# Designing a minibinder against the Uup C-terminal domain-containing protein

The target is the ABC transporter Uup C-terminal domain-containing protein from a Chloroflexota bacterium.

Target sequence: MGEDDGDKLLPGEASSAHSGDADDARRWFETYDELCRLKQQILTDLESQKVRVPPEGDAEVKDDEAMLRDEYERLLERRNFWHAEFESRQGR

Starting binder: SEEEEREEKFRELLLAFARRVRSLLAKLKSLPDKDAALAIIEEAMEYLKILIKYYPEGEVKEEGEDFLRWLEREAEKLKEESQ

Co-folded model of the target and the binder:
Amino acid sequence: MGEDDGDKLLPGEASSAHSGDADDARRWFETYDELCRLKQQILTDLESQKVRVPPEGDAEVKDDEAMLRDEYERLLERRNFWHAEFESRQGR
Amino acid sequence: SEEEEREEKFRELLLAFARRVRSLLAKLKSLPDKDAALAIIEEAMEYLKILIKYYPEGEVKEEGEDFLRWLEREAEKLKEESQ
């Protein structure tokens, strides 16, 4: 029961980590970069909408925000990992 | 009116989100693992569900729900292509 099981890797990501293929790393970086941008957009929109949520919904909005921020941080870590892999795999 | 301006802003945000998702879908065709593409689409659907949850009732919320149904169909297409 290691942290390896706790990582939320996408299918095929672990195999690509061992492939050494720079194009694989580039595709994963670009994919995670888009996911980060989507999540950031959602967080920004949700923050702007909080004013309209009635007080009874405050807890739910905050729970959604917290979950999204935790996921965003994880996505950033994966994006940064694949960016570094891409640079490493370019044979330099 | 202020209501109309706010609804227009939400529509612009939804359209920008949809454009980004469509761009993402095009990039997913180059991924070697179709199960990864499915997982990414499902993640985008979850984002969209959270966004729509807080939209006021009206045309923009319906447009968001229509886009969600479109994404569900794209996910089904990928499942069929993985065979």
């Amino acid at each position: 029961m290691g942290e390896d099981d706790g990582d939320k890797l996408l299918p095929g990501e672990a195999s690509s980590a061992h492939s050494g293929d720079a194009d694989d790393a580039r595709r994963w970086f670009e994919t995670y970069d888009e996911l980060c941008r989507l999540k950031q957009q959602i967080l920004t929109d949700l923050e702007s909408q909080k004013v309209r949520v009635p007080p009874e919904g405050d807890a739910e909005v905050k729970d959604d925000e917290a979950m999204l921020r935790d996921e965003y941080e994880r996505l950033l870590e994966r994006r940064n990992f694949w960016h570094a892999e891409f640079e490493s795999r370019q044979g330099r | 009116s202020e209501e109309e301006e706010r609804e227009e802003k939400f529509r612009e945000l939804l359209l920008a989100f949809a454009r980004r998702v469509r761009s993402l879908l095009a990039k997913l065709k180059s991924l070697p693992d179709k199960d990864a593409a499915l997982a990414i689409i499902e993640e985008a659907m979850e984002y969209l569900k959270i966004l729509i949850k807080y939209y006021p009732e009206g045309e923009v919320k319906e447009e968001g729900e229509d886009f969600l149904r479109w994404l569900e169909r794209e996910a089904e297409k990928l499942k069929e292509e993985s065979q």

Every structure and binding outcome here is a computed prediction, not a measurement.

## 1. What do R20M and A36Q do to the starting design?

Result: This mutant is expected to be a much weaker binder. Arg20, on the binder's first helix, originally forms a salt bridge with target Glu34, while Ala36, on the second, rests against target Pro11 and Trp28. Methionine cannot keep that bridge and glutamine needs more room, but the mutant has no reliable pose to show which matters.

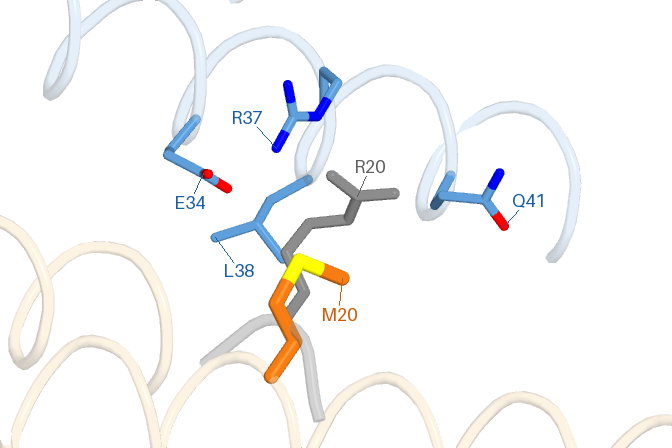
R20M near target Glu34, Arg37, Leu38 and Gln41, with the old side chain gray, the new one orange and target residues blue. Only one of the repeated predictions is pictured each time, with dashes for its possible hydrogen bonds; the description keeps to bonds found in a majority of the models.

## 2. How do A39Y and I50A fare?

Result: The pair is predicted to diminish binding sharply. In the starting binder's second helix, Ala39 grazes target Leu10 and Pro11, and Ile50 lies against target Asp64 and Leu68. Crowding at one site or lost packing at the other could be responsible, but the modelled complex is too uncertain to say.

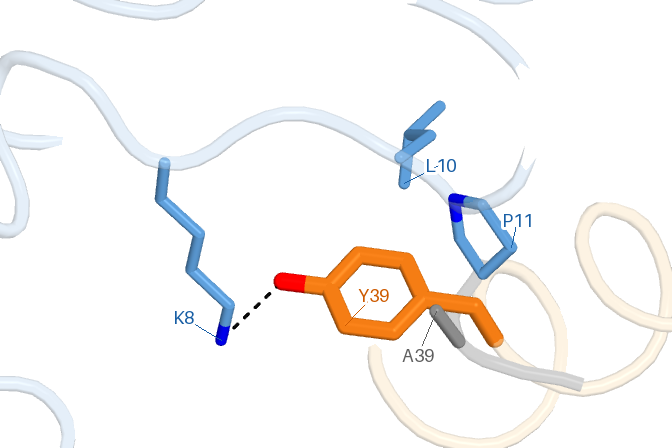
A39Y beside target Lys8, Leu10 and Pro11.

## 3. What about A36M?

Result: The mutant is a poorer predicted binder, so the starting design remains the incumbent, the best so far. Methionine reaches target Arg27 and Trp28 but leaves Pro11. Binder Asp33 also loses Pro11, and binder Ser30 loses its backbone hydrogen bond to target Arg27. The longer side chain may be nudging this end of the binder out of place.

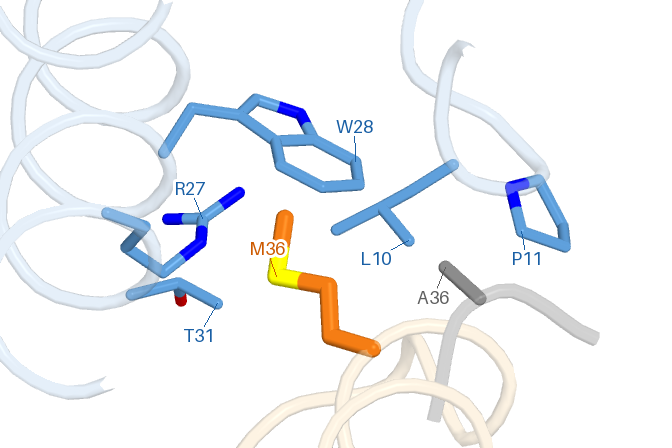
A36M among target Leu10, Pro11, Arg27, Trp28 and Thr31.

## 4. What happens with Y47D?

Result: Y47D is predicted to boost binding greatly and becomes the incumbent. Tyr47, midway along the binder's second helix, lay across target Leu38, Lys39 and Ile42. Aspartate keeps the Ile42 contact and forms a salt bridge with Lys39, as binder Glu43 now does too. Pairing with that lysine appears to outweigh both the lost aromatic surface and the nearby negative charge of target Glu71.

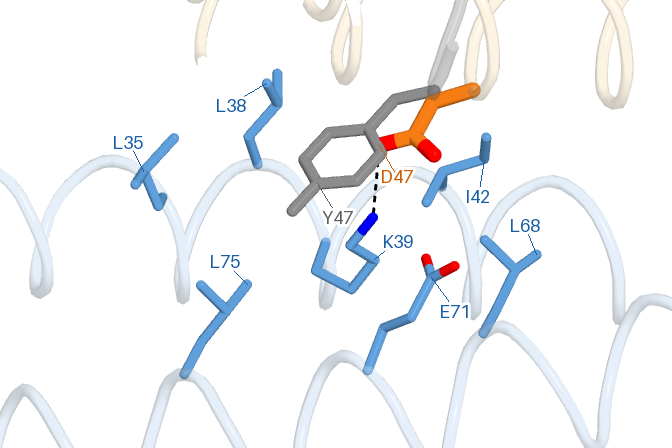
Y47D with target Leu38, Lys39, Ile42 and Glu71 among its neighbors.

## 5. How does L24N compare with the incumbent?

Result: It is expected to be a weaker binder. Leu24, on the binder's first helix, lightly brushes target Glu34, Leu35 and Leu38, whereas asparagine contacts only Glu34. A polar amide is probably a poor companion for those leucines.

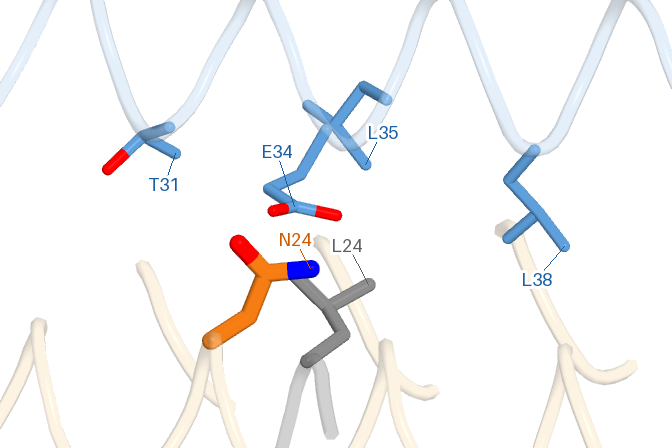
L24N facing target Thr31, Glu34, Leu35 and Leu38.

## 6. What is the effect of P56A and E80A?

Result: Together they are predicted to diminish binding. Neither binder position, 56 in a loop or 80 in the third helix, holds a steady target contact before or after. Elsewhere, binder Phe10, Ile50 and Lys53 lose packing against target Gln49, Asp64 and Glu60, respectively. The effect may be indirect, and local contacts do not explain it.

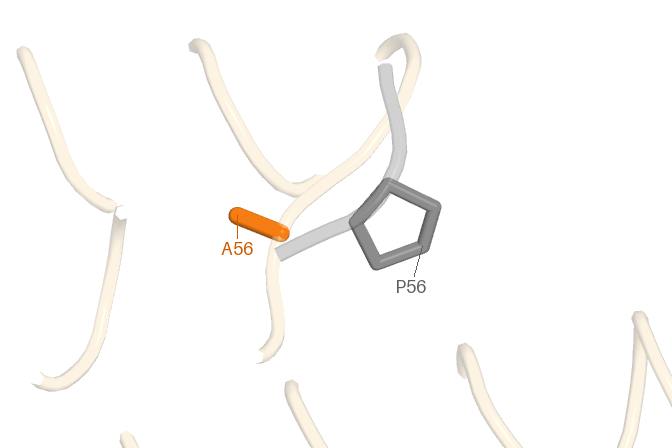
P56A, with the old binder laid onto the new pose and no target residue close enough to draw.

## 7. Where does A39E leave the design?

Result: Predicted binding is about the same, and the incumbent stays. Glutamate turns the binder's glancing contact with target Leu10 into a fuller one and also reaches target Met1. It finds no salt bridge, which may be why the extra reach brings little.

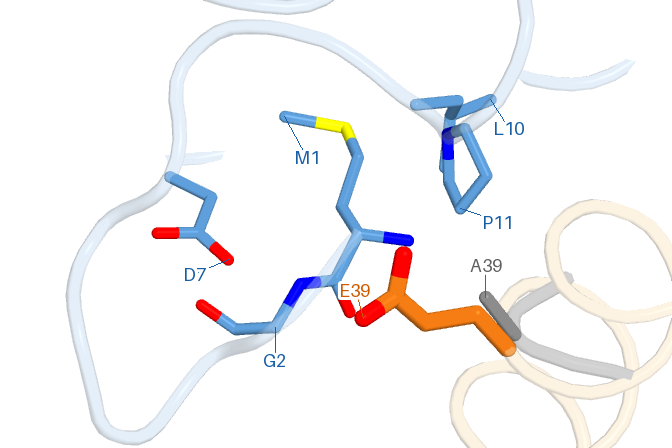
A39E near target Met1, Gly2, Asp7, Leu10 and Pro11.

## 8. What comes of combining L24F and A36M?

Result: This mutant is a comparable predicted binder and is not carried forward. Binder Phe24 settles against target Thr31 and Glu34, while Met36 trades target Pro11 for Trp28. Binder Asp33 and Ile40 lose their hold on the target's Leu10–Pro11 loop, so gains and losses may cancel.

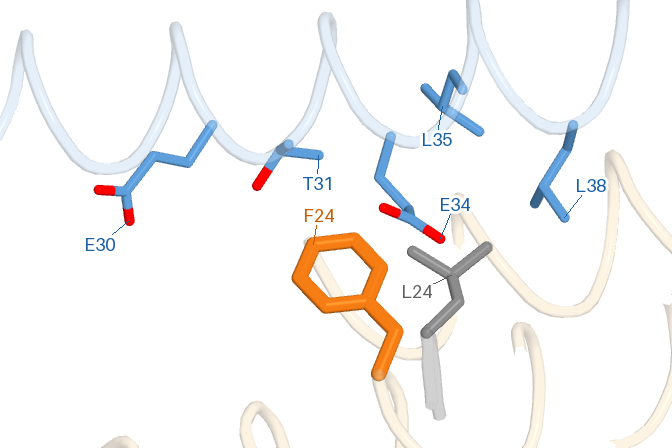
L24F alongside target Glu30, Thr31, Glu34, Leu35 and Leu38.

## 9. And A36M with G58E?

Result: The combination is expected to be a weaker binder. Binder loop position 58 has no lasting target contact as either residue. Met36 again leaves target Pro11 for Arg27 and Trp28, and binder Asp33 and Ile40 slip off the target loop. This resembles mutant 3, though G58E may contribute.

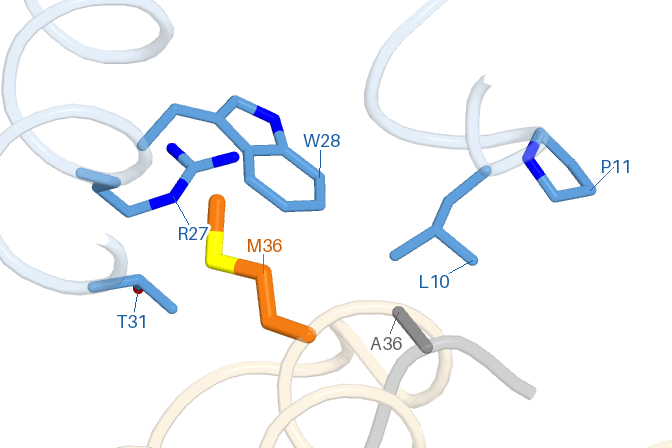
A36M near target Leu10, Pro11, Arg27, Trp28 and Thr31.

## 10. What does L24F do alone?

Result: Predicted binding is essentially unchanged, so leucine stays. The ring lies against target Thr31, Glu34, Leu35 and Leu38, making fuller contact than leucine did. Taken with L24N, this suggests that binder position 24 prefers a hydrophobic residue but gains little from extra size.

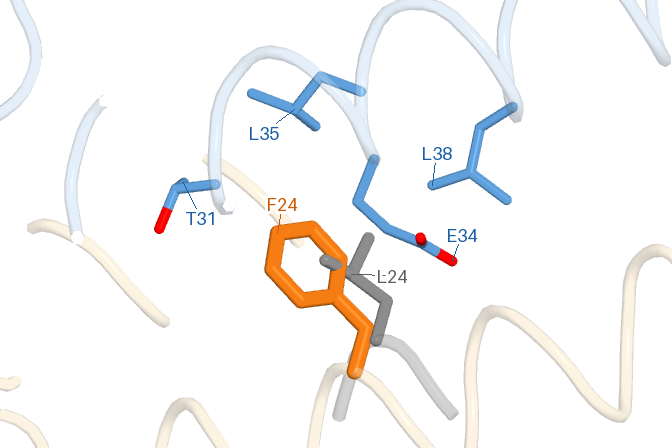
L24F against target Thr31, Glu34, Leu35 and Leu38.

## 11. How do R20K and D35S perform?

Result: The mutant is a poorer predicted binder. Binder Lys20 still touches target Leu38 and Gln41, but lacks arginine's salt bridge to Glu34 and hydrogen bond to Gln41. Ser35, early in the binder's second helix, keeps aspartate's contact with target Pro11. Losing arginine's longer, forked head is a plausible cause, though the substitutions are not separated.

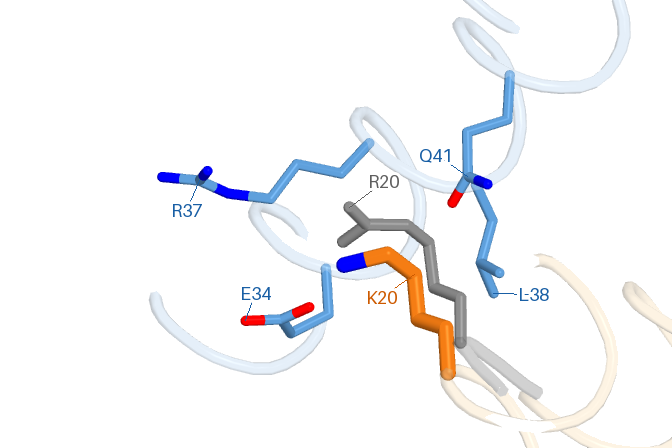
R20K near target Glu34, Arg37, Leu38 and Gln41.

## 12. What follows from D35A?

Result: It is expected to bind about as well as the incumbent, which stays. Alanine touches target Pro11 just as aspartate does, so the binder's carboxylate seems dispensable here. That also points, tentatively, toward R20K as the problem in the previous mutant.

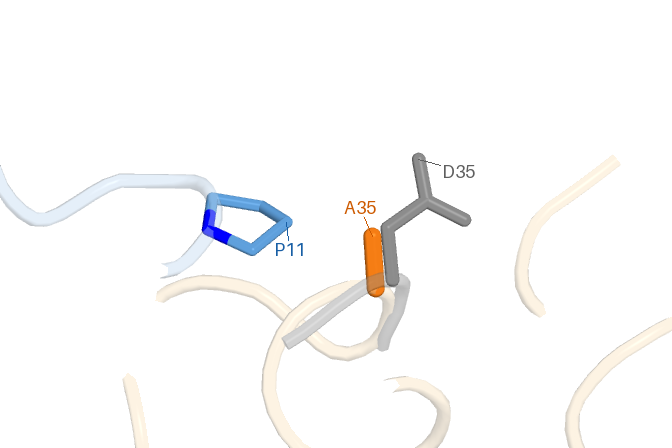
D35A next to target Pro11.

## 13. What do D33N and E43M bring?

Result: This mutant is expected to be a stronger binder and becomes the incumbent. In the binder's loop, Asn33 keeps the contact with target Pro11 and adds a hydrogen bond to its backbone, using an amide donor that aspartate lacks. On the second helix, Met43 gives up glutamate's salt bridge with target Lys39 but escapes the like charge of Glu71, and lightly touches Leu35, Lys39 and Leu75. Either substitution, or both, could account for the gain.

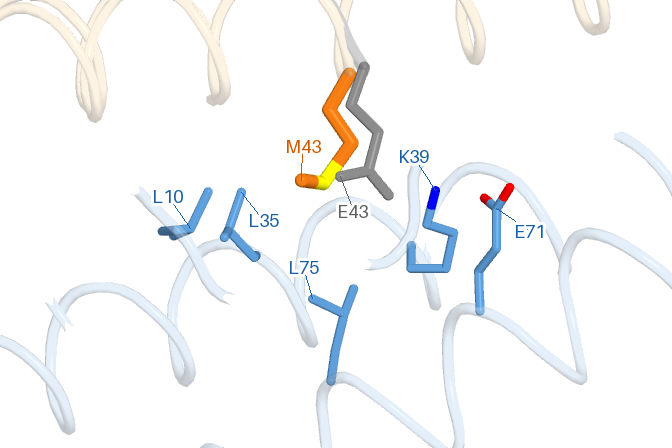
E43M among target Leu10, Leu35, Lys39, Glu71 and Leu75.

## 14. How does the binder respond to R6F and L13R?

Result: Predicted binding holds level, and neither is kept. On the binder's first helix, Phe6 replaces a like-charge encounter with target Arg52 with packing. Arg13 retains leucine's contact with target Asp45, adding a salt bridge to it and hydrogen bonds involving Gln41 and Ser48. These attractive-looking contacts do not explain the flat outcome.

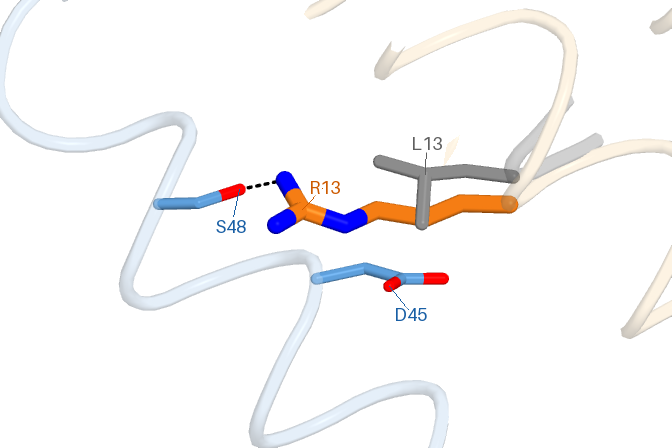
L13R beside target Asp45 and Ser48.

## 15. What happens with A44G and D47M?

Result: The pair is predicted to diminish binding. Binder Met47 lies against target Leu38, Lys39 and Ile42, much as tyrosine did, without the salt bridge to Lys39. Gly44 loses alanine's faint contact with Leu38 and may loosen the binder's second helix. The outcome fits a preference for aspartate at 47, although glycine could share the blame.

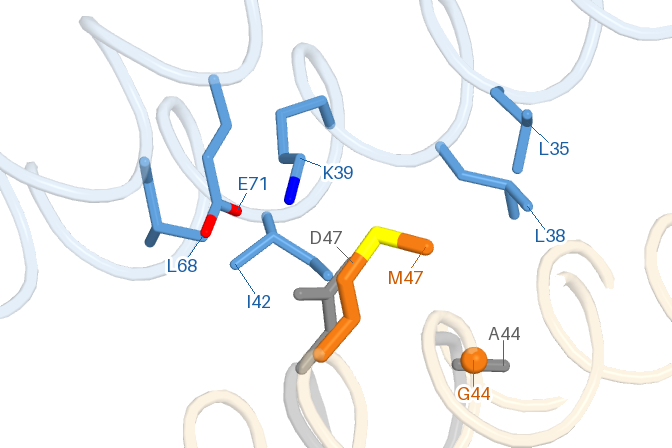
D47M and A44G near target Leu35, Leu38, Lys39, Ile42, Leu68 and Glu71.

## 16. Where does K27R land?

Result: It is a similar predicted binder, leaving the incumbent in place. Lys27, late in the binder's first helix, forms a salt bridge with target Glu34. Arginine bridges to Glu30 instead while touching Thr31 and Glu34, apparently an even trade.

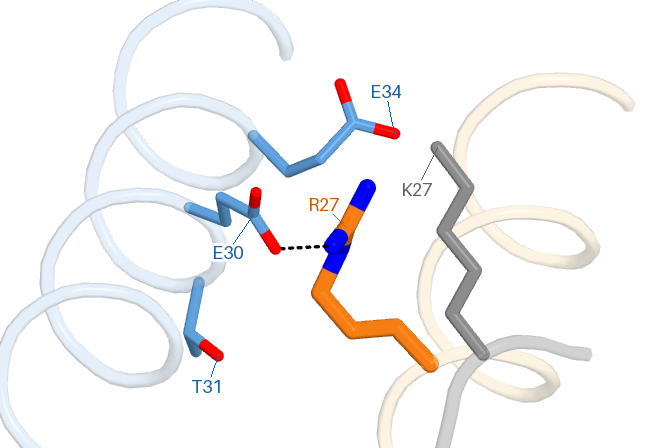
K27R facing target Glu30, Thr31 and Glu34.

## 17. What is the outcome of F10S and Y55L?

Result: The mutant is a better predicted binder and takes over as incumbent. On the binder's first helix, Phe10 leaned on target Gln49 and Arg52, whereas Ser10 hydrogen-bonds to Gln49. In the binder's loop, Leu55 only skims Gln49, where tyrosine made fuller contact. Binder Leu13 now reaches Gln49 too, though Arg20 loses its hydrogen bond to target Gln41. Smaller side chains may suit this polar patch, but neither substitution is tested alone.

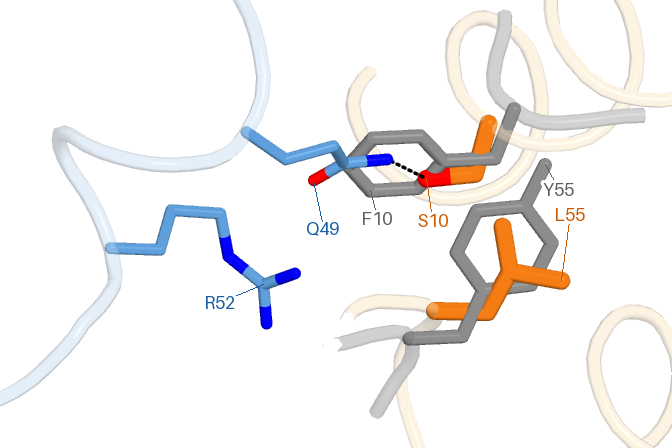
F10S and Y55L around target Gln49 and Arg52.

## 18. How do L31I and A36Y fare?

Result: This mutant is expected to be a weaker binder. In the binder's loop, Ile31 loses leucine's slight contact with target Thr31. Tyr36 touches target Trp28 and hydrogen-bonds to Thr31, but both it and binder Asn33 lose their packing with Pro11. Bulk at 36 again seems to disturb the fit against the target loop, though L31I may play a part.

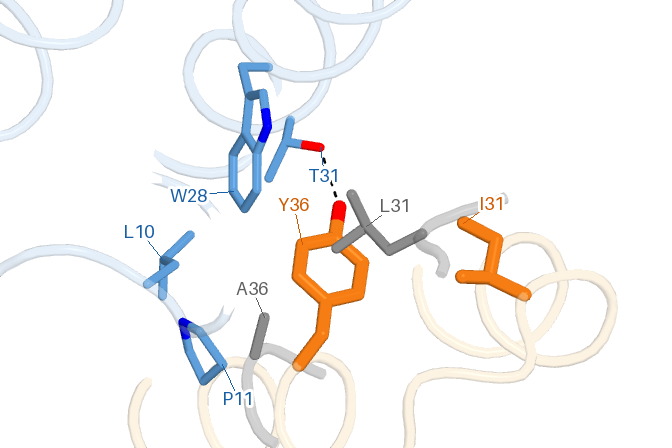
A36Y and L31I near target Leu10, Pro11, Trp28 and Thr31.

## The best design

Mutant 17 is the best overall, carrying F10S, D33N, E43M, Y47D and Y55L. It is expected to be a much stronger binder than the starting design, and its interface is modelled with confidence.

Final binder: SEEEEREEKSRELLLAFARRVRSLLAKLKSLPNKDAALAIIEMAMEDLKILIKYLPEGEVKEEGEDFLRWLEREAEKLKEESQ

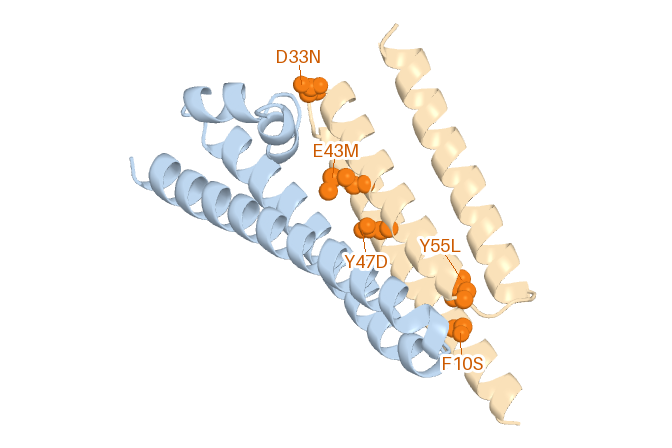
The final complex, with the target pale blue, the binder pale orange and side chains that differ from the start as orange spheres.

## What this target wants from a binder

The predictions favor a hydrophobic center with well-placed polar partners. Binder Phe17, Leu24, Ile40 and Ile50 cover target Leu35, Leu38, Ile42 and Leu68. The clearest single gain is aspartate at binder position 47, opposite target Lys39. Binder Arg20 pairs with target Glu34, while Lys53 pairs with target Glu60 and Asp64, and Tyr54 lies against target Leu46, Val53 and Val61. Of these, positions 17, 40, 53 and 54 are never varied, so their preferences are untested.

At the edges, the models favor binder Asn33 together with Met43, facing target Pro11 and Leu75 respectively, and Ser10 together with Leu55 near target Gln49. Binder position 36 looks best kept small, since no larger residue there comes with a predicted improvement. The predictions also argue against asparagine at 24 and, less directly, against replacing Arg20. Extra contacts alone, as at binder positions 24, 27 and 39, need not raise predicted affinity.